# Molecular recognition of a Holdemanella DUF6291 protein by a nanobody

The target is a DUF6291 domain-containing protein from Holdemanella.

Target sequence: MVDNSKPKTQKIGMVVYFDWIDTLDSLSDKQSSDLMKHILKYGKSLYEGTEIAPPSDPFVKLAFQTMKGQLDRDYQKWLNKCEQNKRNIMKRYNKDESNFDPLNP

Starting nanobody, numbered sequentially rather than by an antibody scheme: QVQLVESGGGLVQAGDSLRLSCAASGRTFSIKIVAWFRQAPGKEREFVAAIFWKAGLTYYADSVRGRFTISKDNAKNTVNLRMNSLKSEDTAIYYCAALVVPKDGYGVSEDIYDYWGQGTQVTVSS

Predicted complex (target, then binder):
């Protein structure tokens, strides 16, 4: 079971990507606004563990699916880093127990 | 101003493959999205597939997803529609359309597209 009692790192931002420019340039101002708002809400929802409805406009939805893949990948990297940090802490803690020297704590 | 010319239509047997081409000329830098539409006899024109000109994103109608592939040849300013596993239901005039001025609207609606080709006939016999 994943321990959800306390976040390790508060996420207050997300990475955005230059390759989004060509997609946004192909969309209307309203479509681009809706897409960017959805990207931010979705990114936040990953770290909060909440769900949001997909976009209804087919081209906004299409554009978001590509960007969703990038955001999902970034979230998985963050999870993997959190797990790696837990392991490194446990290794250090276990090593400290086996090498404990009462004269030099 | 953009001009579009379709080619590659013809008569084929069910199960065959066919490749349509849409050659774009004129102010091709202005193109945002290219789509294929089709119109079967006695039916309304319907969306088939679209490609974002620069980003390369592709979208397909459910009826053709998995069988048709839309792609762009940047060197030739040509959009291709490879149609595999053709069925008699695919018989139609196929039209290429270009969106130049992005519009608020449903992206699969023919109403948002600014320029149209003349169409190319595809006939699939049993």
């Amino acid at each position: 079971m994943v321990d959800n009692s306390k976040p390790k790192t508060q996420k207050i931002g997300m990475v955005v990507y230059f390759d989004w420019i060509d997609t946004l340039d192909s969309l209307s101002d309203k479509q681009s606004s809706d897409l960017m708002k959805h990207i931010l809400k979705y990114g936040k929802s990953l770290y909060e563990g909440t769900e949001i409805a997909p976009p209804s406009d087919p081209f906004v939805k299409l554009a978001f699916q590509t960007m969703k893949g990038q955001l999902d990948r970034d979230y998985q990297k963050w999870l993997n880093k959190c797990e790696q940090n837990k392991r490194n802490i446990m290794k250090r803690y276990n090593k400290d127990e086996s090498n404990f020297d009462p004269l030099n704590p | 101003q953009v001009q579009l010319v379709e080619s590659g239509g013809g008569l084929v047997q069910a199960g065959d493959s066919l490749r349509l081409s849409c050659a774009a000329s004129g102010r091709t830098f202005s193109i945002k999205i290219v789509a294929w539409f089709r119109q079967a006899p006695g039916k309304e024109r319907e969306f088939v597939a679209a490609i974002f000109w620069k980003a390369g994103l592709t979208y397909y109608a459910d009826s053709v997803r998995g069988r048709f592939t839309i792609s762009k040849d940047n060197a030739k300013n040509t959009v291709n529609l490879r149609m595999n596993s053709l069925k008699s239901e695919d018989t139609a005039i196929y039209y290429c359309a270009a969106l130049v001025v992005p519009k608020d609207g449903y992206g699969v609606s023919e109403d948002i597209y600014d320029y149209w080709g003349q169409g190319t006939q595809v006939t699939v016999s049993s």

All structures and binding effects described here are computed, not measured.

## K54R/Y106D

Incorporating K54R/Y106D is predicted to boost affinity, and this mutant becomes the current lead. In the binder's CDR2, K54 rests against target D22; arginine keeps that contact and adds a salt bridge. In CDR3, replacing Y106 with aspartate gives up most of the contact with target P58. The new charge pair plausibly outweighs the lost packing, although the two mutations are not tested separately.

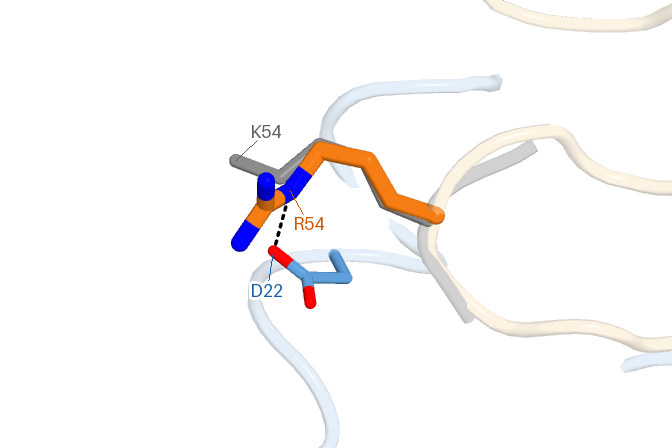
K54R beside target D22, with the old side chain in gray, the new one in orange and the target residue in blue. The close-ups each come from a single predicted structure, whose polar contacts are dashed; a bond that most other predictions lack is treated as absent in the text.

## F29S/G105I/D106P

Within the binder, the F29S/G105I/D106P change leaves predicted affinity about the same, so the current lead stands. Position 29 in CDR1 makes no lasting contact in either form. In CDR3, position 105 loses its backbone hydrogen bond to target Q31, and position 106 exchanges a glancing contact with target P58 for one with D57. Binder A55 gains contact with target T23, which may offset the loss.

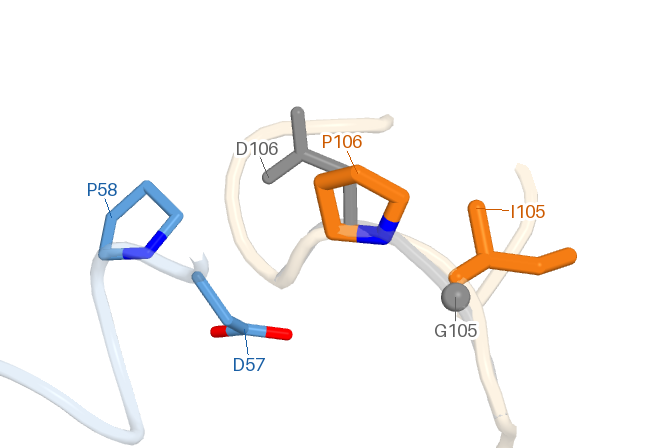
G105I and D106P with target D57 and P58.

## F52L/D104N

The F52L/D104N mutant looks like a large step backward in predicted binding. F52 in CDR2 spans target S26, L27, F59 and L62, whereas leucine reaches only S26 and F59. In CDR3, N104 preserves the hydrogen bond to target S28 but loses contact with K30. Both the smaller hydrophobic surface and the removal of a negative charge near a lysine could contribute.

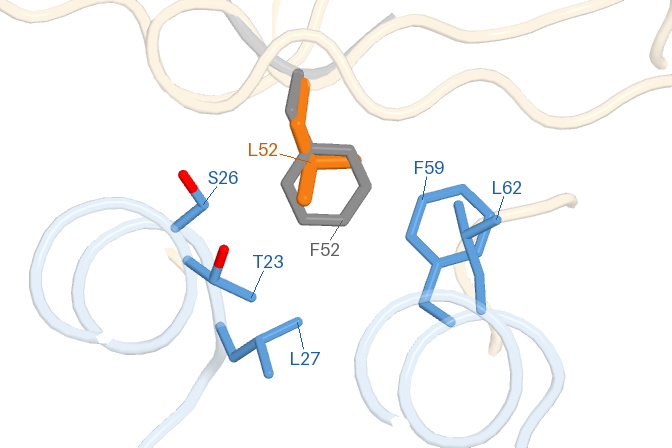
F52L with target T23, S26, L27, F59 and L62.

## P102A/G105S/G107S

If P102A/G105S/G107S is made in CDR3, the binder is expected to bind the target worse. P102 lies along target S26, L27 and S28, and alanine retains only S28. Binder S105 loses the backbone hydrogen bond to target Q31. Binder S107 adds a hydrogen bond to target D57 and contact with F59, but these gains apparently fail to repay the losses.

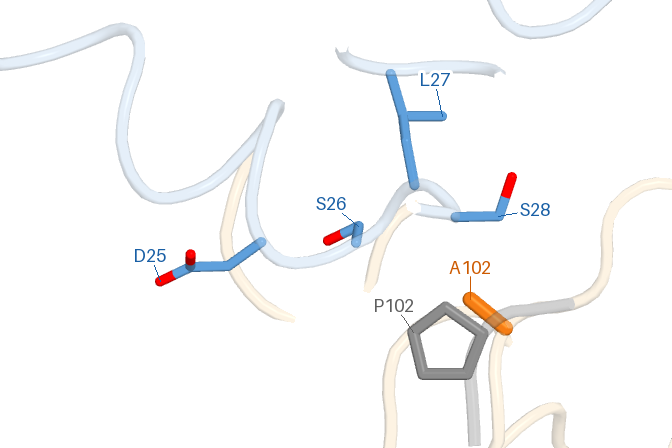
P102A with target D25, S26, L27 and S28.

## T58M/D106E/G107A

For this binder, T58M/D106E/G107A is roughly neutral in predicted binding and is not kept. Position 58 in CDR2 only grazes target L62 with either side chain, and E106 loses a marginal contact with target P58. The methyl group added at binder position 107 improves contact with target F59, without a net benefit in this combination.

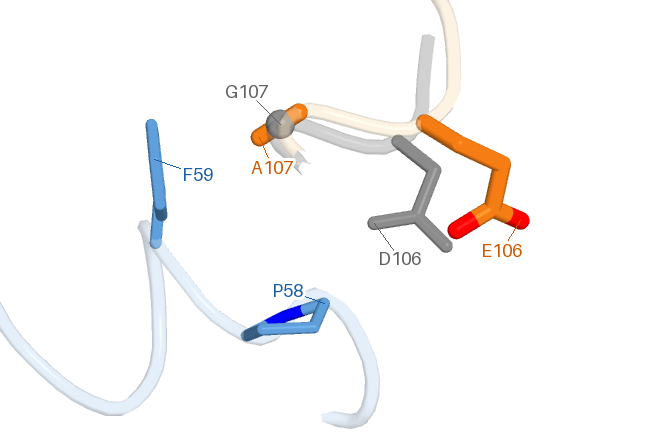
G107A and D106E with target P58 and F59.

## I33S/Y59F/G107A

Consider I33S/Y59F/G107A. It is predicted to hurt binding severely. I33 in CDR1 leans on the ring of target F59, a contact that the small, polar serine does not sustain. Binder Y59 in CDR2 covers target P58, F59 and L62, but without its hydroxyl it keeps only L62. A107 again meets target F59. Since G107A also occurs in a neutral mutant, the other two mutations are the likelier causes.

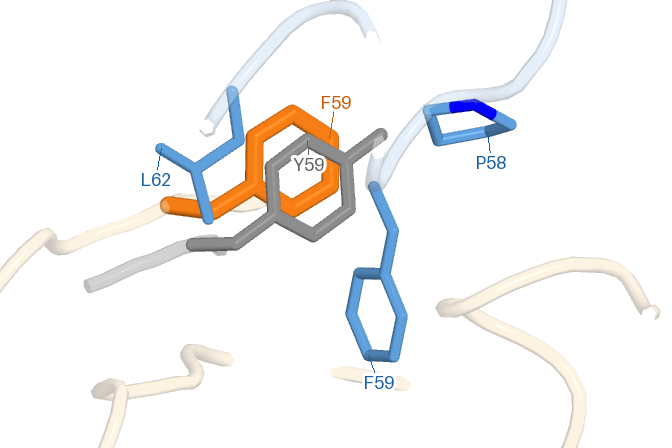
Binder Y59F with target P58, F59 and L62.

## P102I/Y113W

Incorporating P102I/Y113W is predicted to reduce affinity sharply. In the current lead, P102 fits against target S26, L27 and S28, while Y113, also in CDR3, brushes target F59. The mutant cannot be placed reliably on the target, so its contacts are unknown. Losing proline's backbone constraint or adding tryptophan's bulk might disturb the loop.

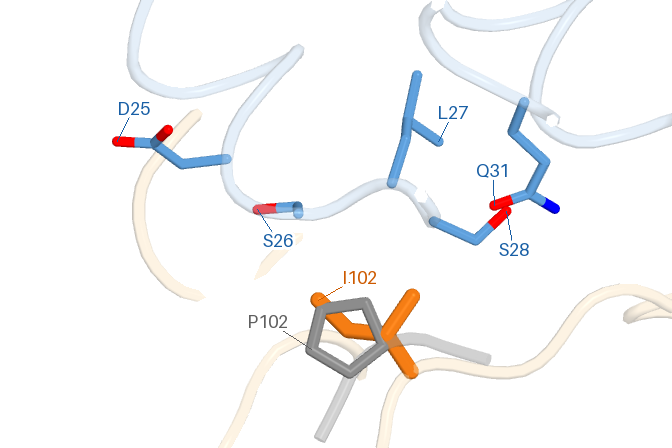
P102I with target D25, S26, L27, S28 and Q31.

## I33V/Y59V/K103N

Within the binder, the I33V/Y59V/K103N change greatly decreases computed affinity. V33 still reaches target F59, and position 103 in CDR3 remains at the fringe of target S28 and Q31. The clearest loss is at binder position 59, where valine holds target L62 but releases P58 and F59. A short, branched side chain probably cannot cover the surface that tyrosine does.

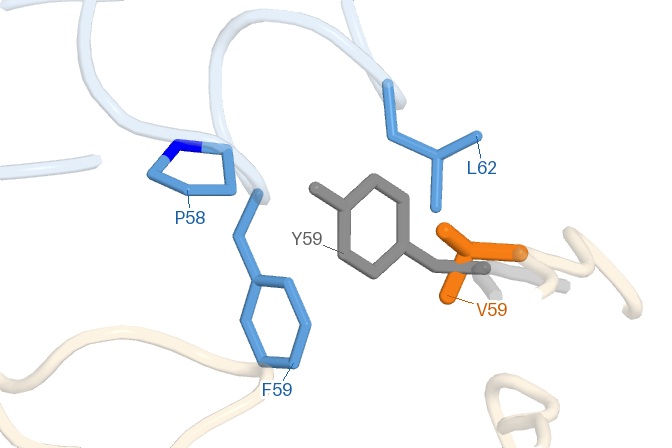
Binder Y59V with target P58, F59 and L62.

## R54M/L57M/Y113F

The R54M/L57M/Y113F mutant looks like a major setback in modelled binding. M54 stays against target D22 but has no charge to form the salt bridge. Nearby in CDR2, M57 keeps target L62 and A63 and adds T23. Binder positions 59 and 113 lose touch with target F59 as binder V108 gains it. The missing salt bridge is a reasonable suspect, though not the only one.

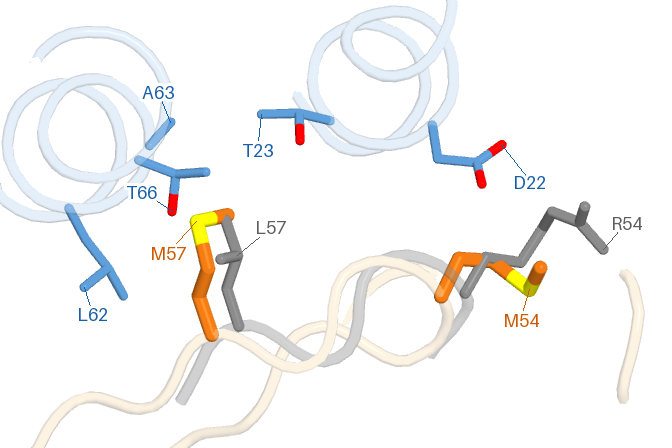
L57M and R54M with target D22, T23, L62, A63 and T66.

## T58I/D106P/I112G

If T58I/D106P/I112G is made, the binder is expected to bind better, and these mutations join K54R in the current lead. The contacts do little to explain why. Position 58 still skims target L62, position 106 moves from the edge of target P58 to that of D57, and position 112 in CDR3 has no stable contact before or after. An effect on loop shape is possible, but D106P also appears in a neutral mutant and cannot be given the credit alone.

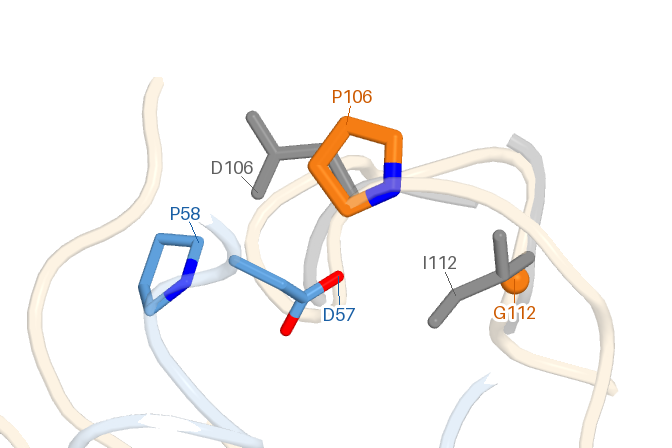
D106P and I112G with target D57 and P58.

## R54S/L57I/G105W

For this binder, R54S/L57I/G105W strongly hinders predicted binding. S54 touches target D22 without a salt bridge, and W105 loses the backbone hydrogen bond to target Q31. I57 retains target L62, A63 and T66 and adds T23. As with R54M/L57M/Y113F, extra packing at position 57 fails to rescue a mutant that lacks the arginine, which suggests that the charge pair matters.

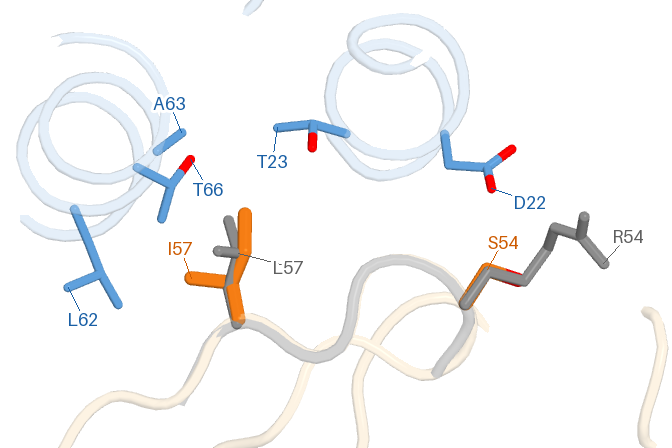
L57I and R54S with target D22, T23, L62, A63 and T66.

## A55Y/P102H/Y113W

Consider A55Y/P102H/Y113W. It is predicted to weaken binding greatly. A55 in CDR2 sits against target D22 and T23, but tyrosine keeps only D22. H102 loses proline's hold on target S26, L27 and S28. W113 gains contact with target F59, while binder I33, R54 and L57 lose packing against target F59, D22 and L62, respectively. The larger side chains seem to unsettle the fit well beyond their own positions, despite new contacts from binder Y59 and P106.

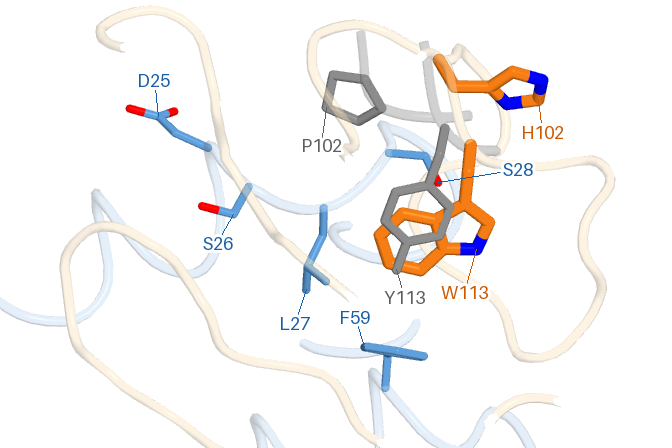
P102H and Y113W with target D25, S26, L27, S28 and F59.

## A50N/Y59N

Incorporating A50N/Y59N is expected to reduce affinity markedly. Position 50 in CDR2 makes only a faint contact with target F59, before and after. Binder N59 touches target L62 in place of the P58 and F59 that tyrosine covers in the current lead. Two polar amides are probably poor partners for this nonpolar patch, which offers little to replace their hydrogen bonds with water.

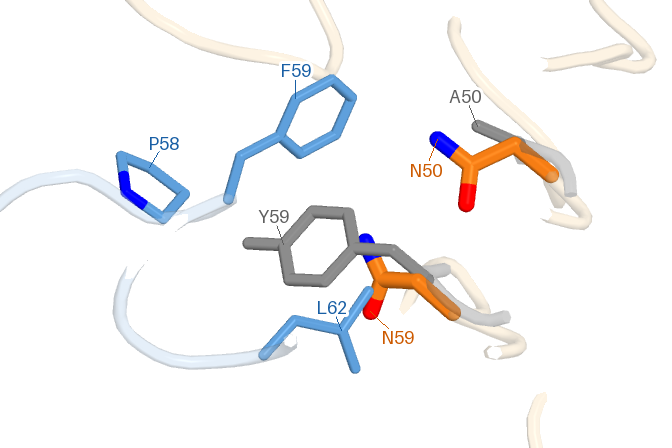
Binder Y59N and A50N with target P58, F59 and L62.

## F52L/G107V

Within the binder, the F52L/G107V change steeply decreases predicted affinity. Leucine at position 52 again keeps target S26 and F59 while losing L27 and L62, and binder L57 also parts from target L62. V107 makes firmer contact with target F59 than glycine does. The same losses now accompany F52L in two different combinations, which strengthens the case for the phenyl ring.

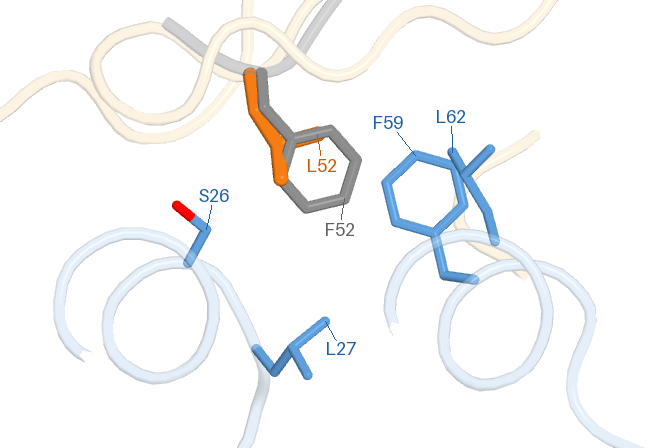
F52L with target S26, L27, F59 and L62.

## F52H/Y59H

The F52H/Y59H mutant looks like a large step backward in computed affinity. H52 merely grazes target S26 and F59 and no longer reaches L27 or L62. Binder H59 trades target P58 and F59 for L62. Aromatic character alone thus appears insufficient, as histidine is smaller than either original residue and brings polar ring nitrogens to a largely hydrophobic surface.

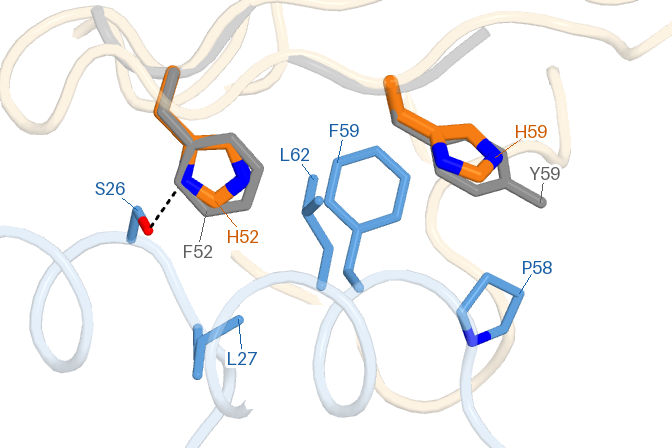
Binder F52H and Y59H with target S26, L27, P58, F59 and L62.

## F52V/D104N/G107R

If F52V/D104N/G107R is made, the binder is predicted to bind far worse. V52 retains only target S26, N104 loses the hydrogen bond to target S28, and R107 hardly engages target F59. Binder I33 also separates from target F59, and binder P102 from target S26 and L27. New contacts from binder P106 apparently cannot make up for this erosion of the central interface.

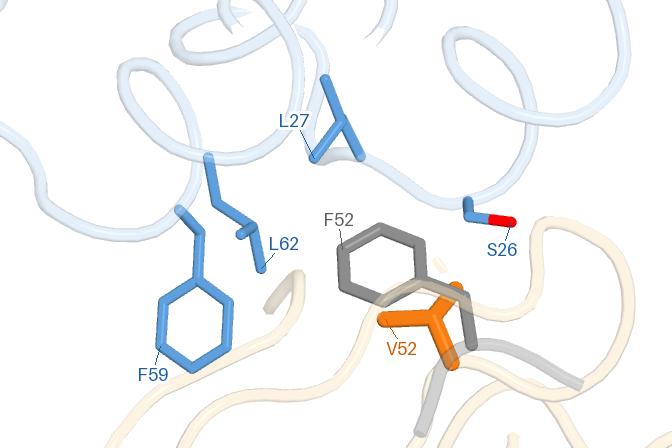
F52V with target S26, L27, F59 and L62.

## F52M/D104A/Y113I

For this binder, F52M/D104A/Y113I hinders predicted binding, and the nanobody settles in a different position. M52 lies against target L62 and A63, leaving S26, L27 and F59, while A104 loses the hydrogen bond to target S28. Binder I113, A35 and F37 now meet target F59, but the salt bridge from R54 to target D22 is gone. The new hydrophobic contacts may compensate only partly for the lost polar anchors.

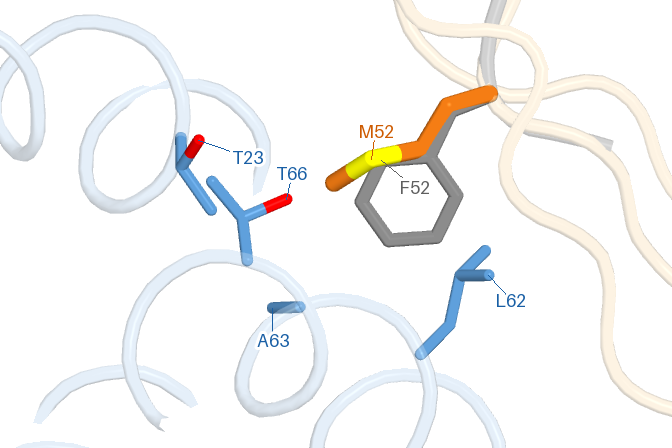
F52M with target T23, L62, A63 and T66, with the old binder superimposed on the new pose.

## I33S/A55D

Consider I33S/A55D. It is predicted to hurt binding badly, and no dependable bound arrangement emerges, so any explanation rests on the current lead. There, I33 contacts target F59, and A55 lies against target D22 and T23. Serine would remove hydrophobic surface, while aspartate would put a negative charge beside the acidic D22.

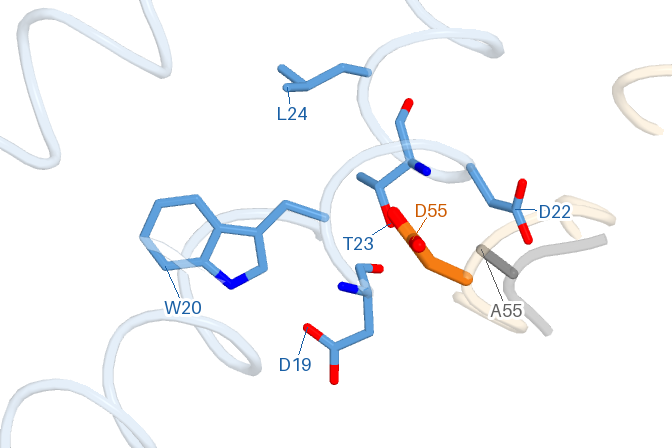
A55D with target D19, W20, D22, T23 and L24, with the mutant superimposed on the earlier design's pose.

## L57M/G105I/E110A

Incorporating L57M/G105I/E110A is predicted to boost affinity, and this mutant becomes the current lead. The flexible M57 keeps target L62, A63 and T66 and extends to T23, this time with binder R54 present. I105 retains the backbone hydrogen bond to target Q31, which it loses in F29S/G105I/D106P. Position 110 in CDR3 makes no lasting contact either way, and binder A50 closes up against target F59. Broader packing may explain the gain, but no single mutation is isolated.

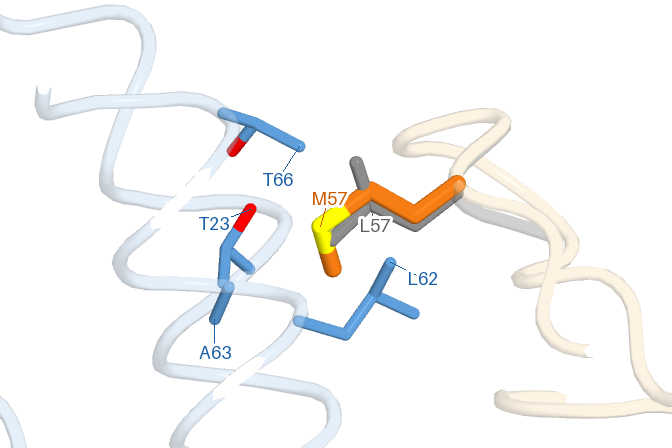
L57M with target T23, L62, A63 and T66.

## The final design

The best design carries K54R/L57M/T58I/G105I/Y106P/E110A/I112G relative to the starting nanobody. Its predicted binding is far better, and its interface is modelled with confidence.

Final sequence: QVQLVESGGGLVQAGDSLRLSCAASGRTFSIKIVAWFRQAPGKEREFVAAIFWRAGMIYYADSVRGRFTISKDNAKNTVNLRMNSLKSEDTAIYYCAALVVPKDIPGVSADGYDYWGQGTQVTVSS

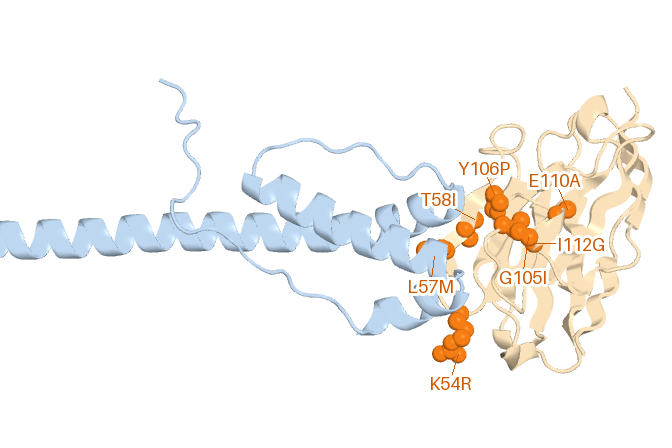
The whole final complex, with the target in pale blue, the binder in pale orange and the side chains that differ from the start as orange spheres.

## What this target wants from a binder

The predictions favor a hydrophobic center around target F59 and L62. Binder F52 links these residues to target S26 and L27, and binder Y59 extends the coverage to target P58. Binder I33, A50 and the framework residue F47 complete the surroundings of target F59. At binder position 57, a long nonpolar side chain suits the surface formed by target T23, L62, A63 and T66, with methionine in the best design.

Around this center, the predictions favor arginine at binder position 54 to pair with target D22, and a small, uncharged neighbor at 55. In CDR3 they favor proline at 102 against target S26 to S28, and aspartate at 104 to hydrogen bond with target S28 near K30. Binder positions 58, 105 and 106 accept more than one kind of side chain.

The changes to avoid are replacing binder F52, Y59 or P102, even conservatively; removing the charge at 54 or 104; putting polar residues at 33 or 50; and adding bulk or negative charge at 55. Extra contact with target F59 from binder position 107 or 113 accompanies no predicted improvement. Because every mutant combines several mutations, these preferences are inferences, strongest where the same pattern recurs with different partners.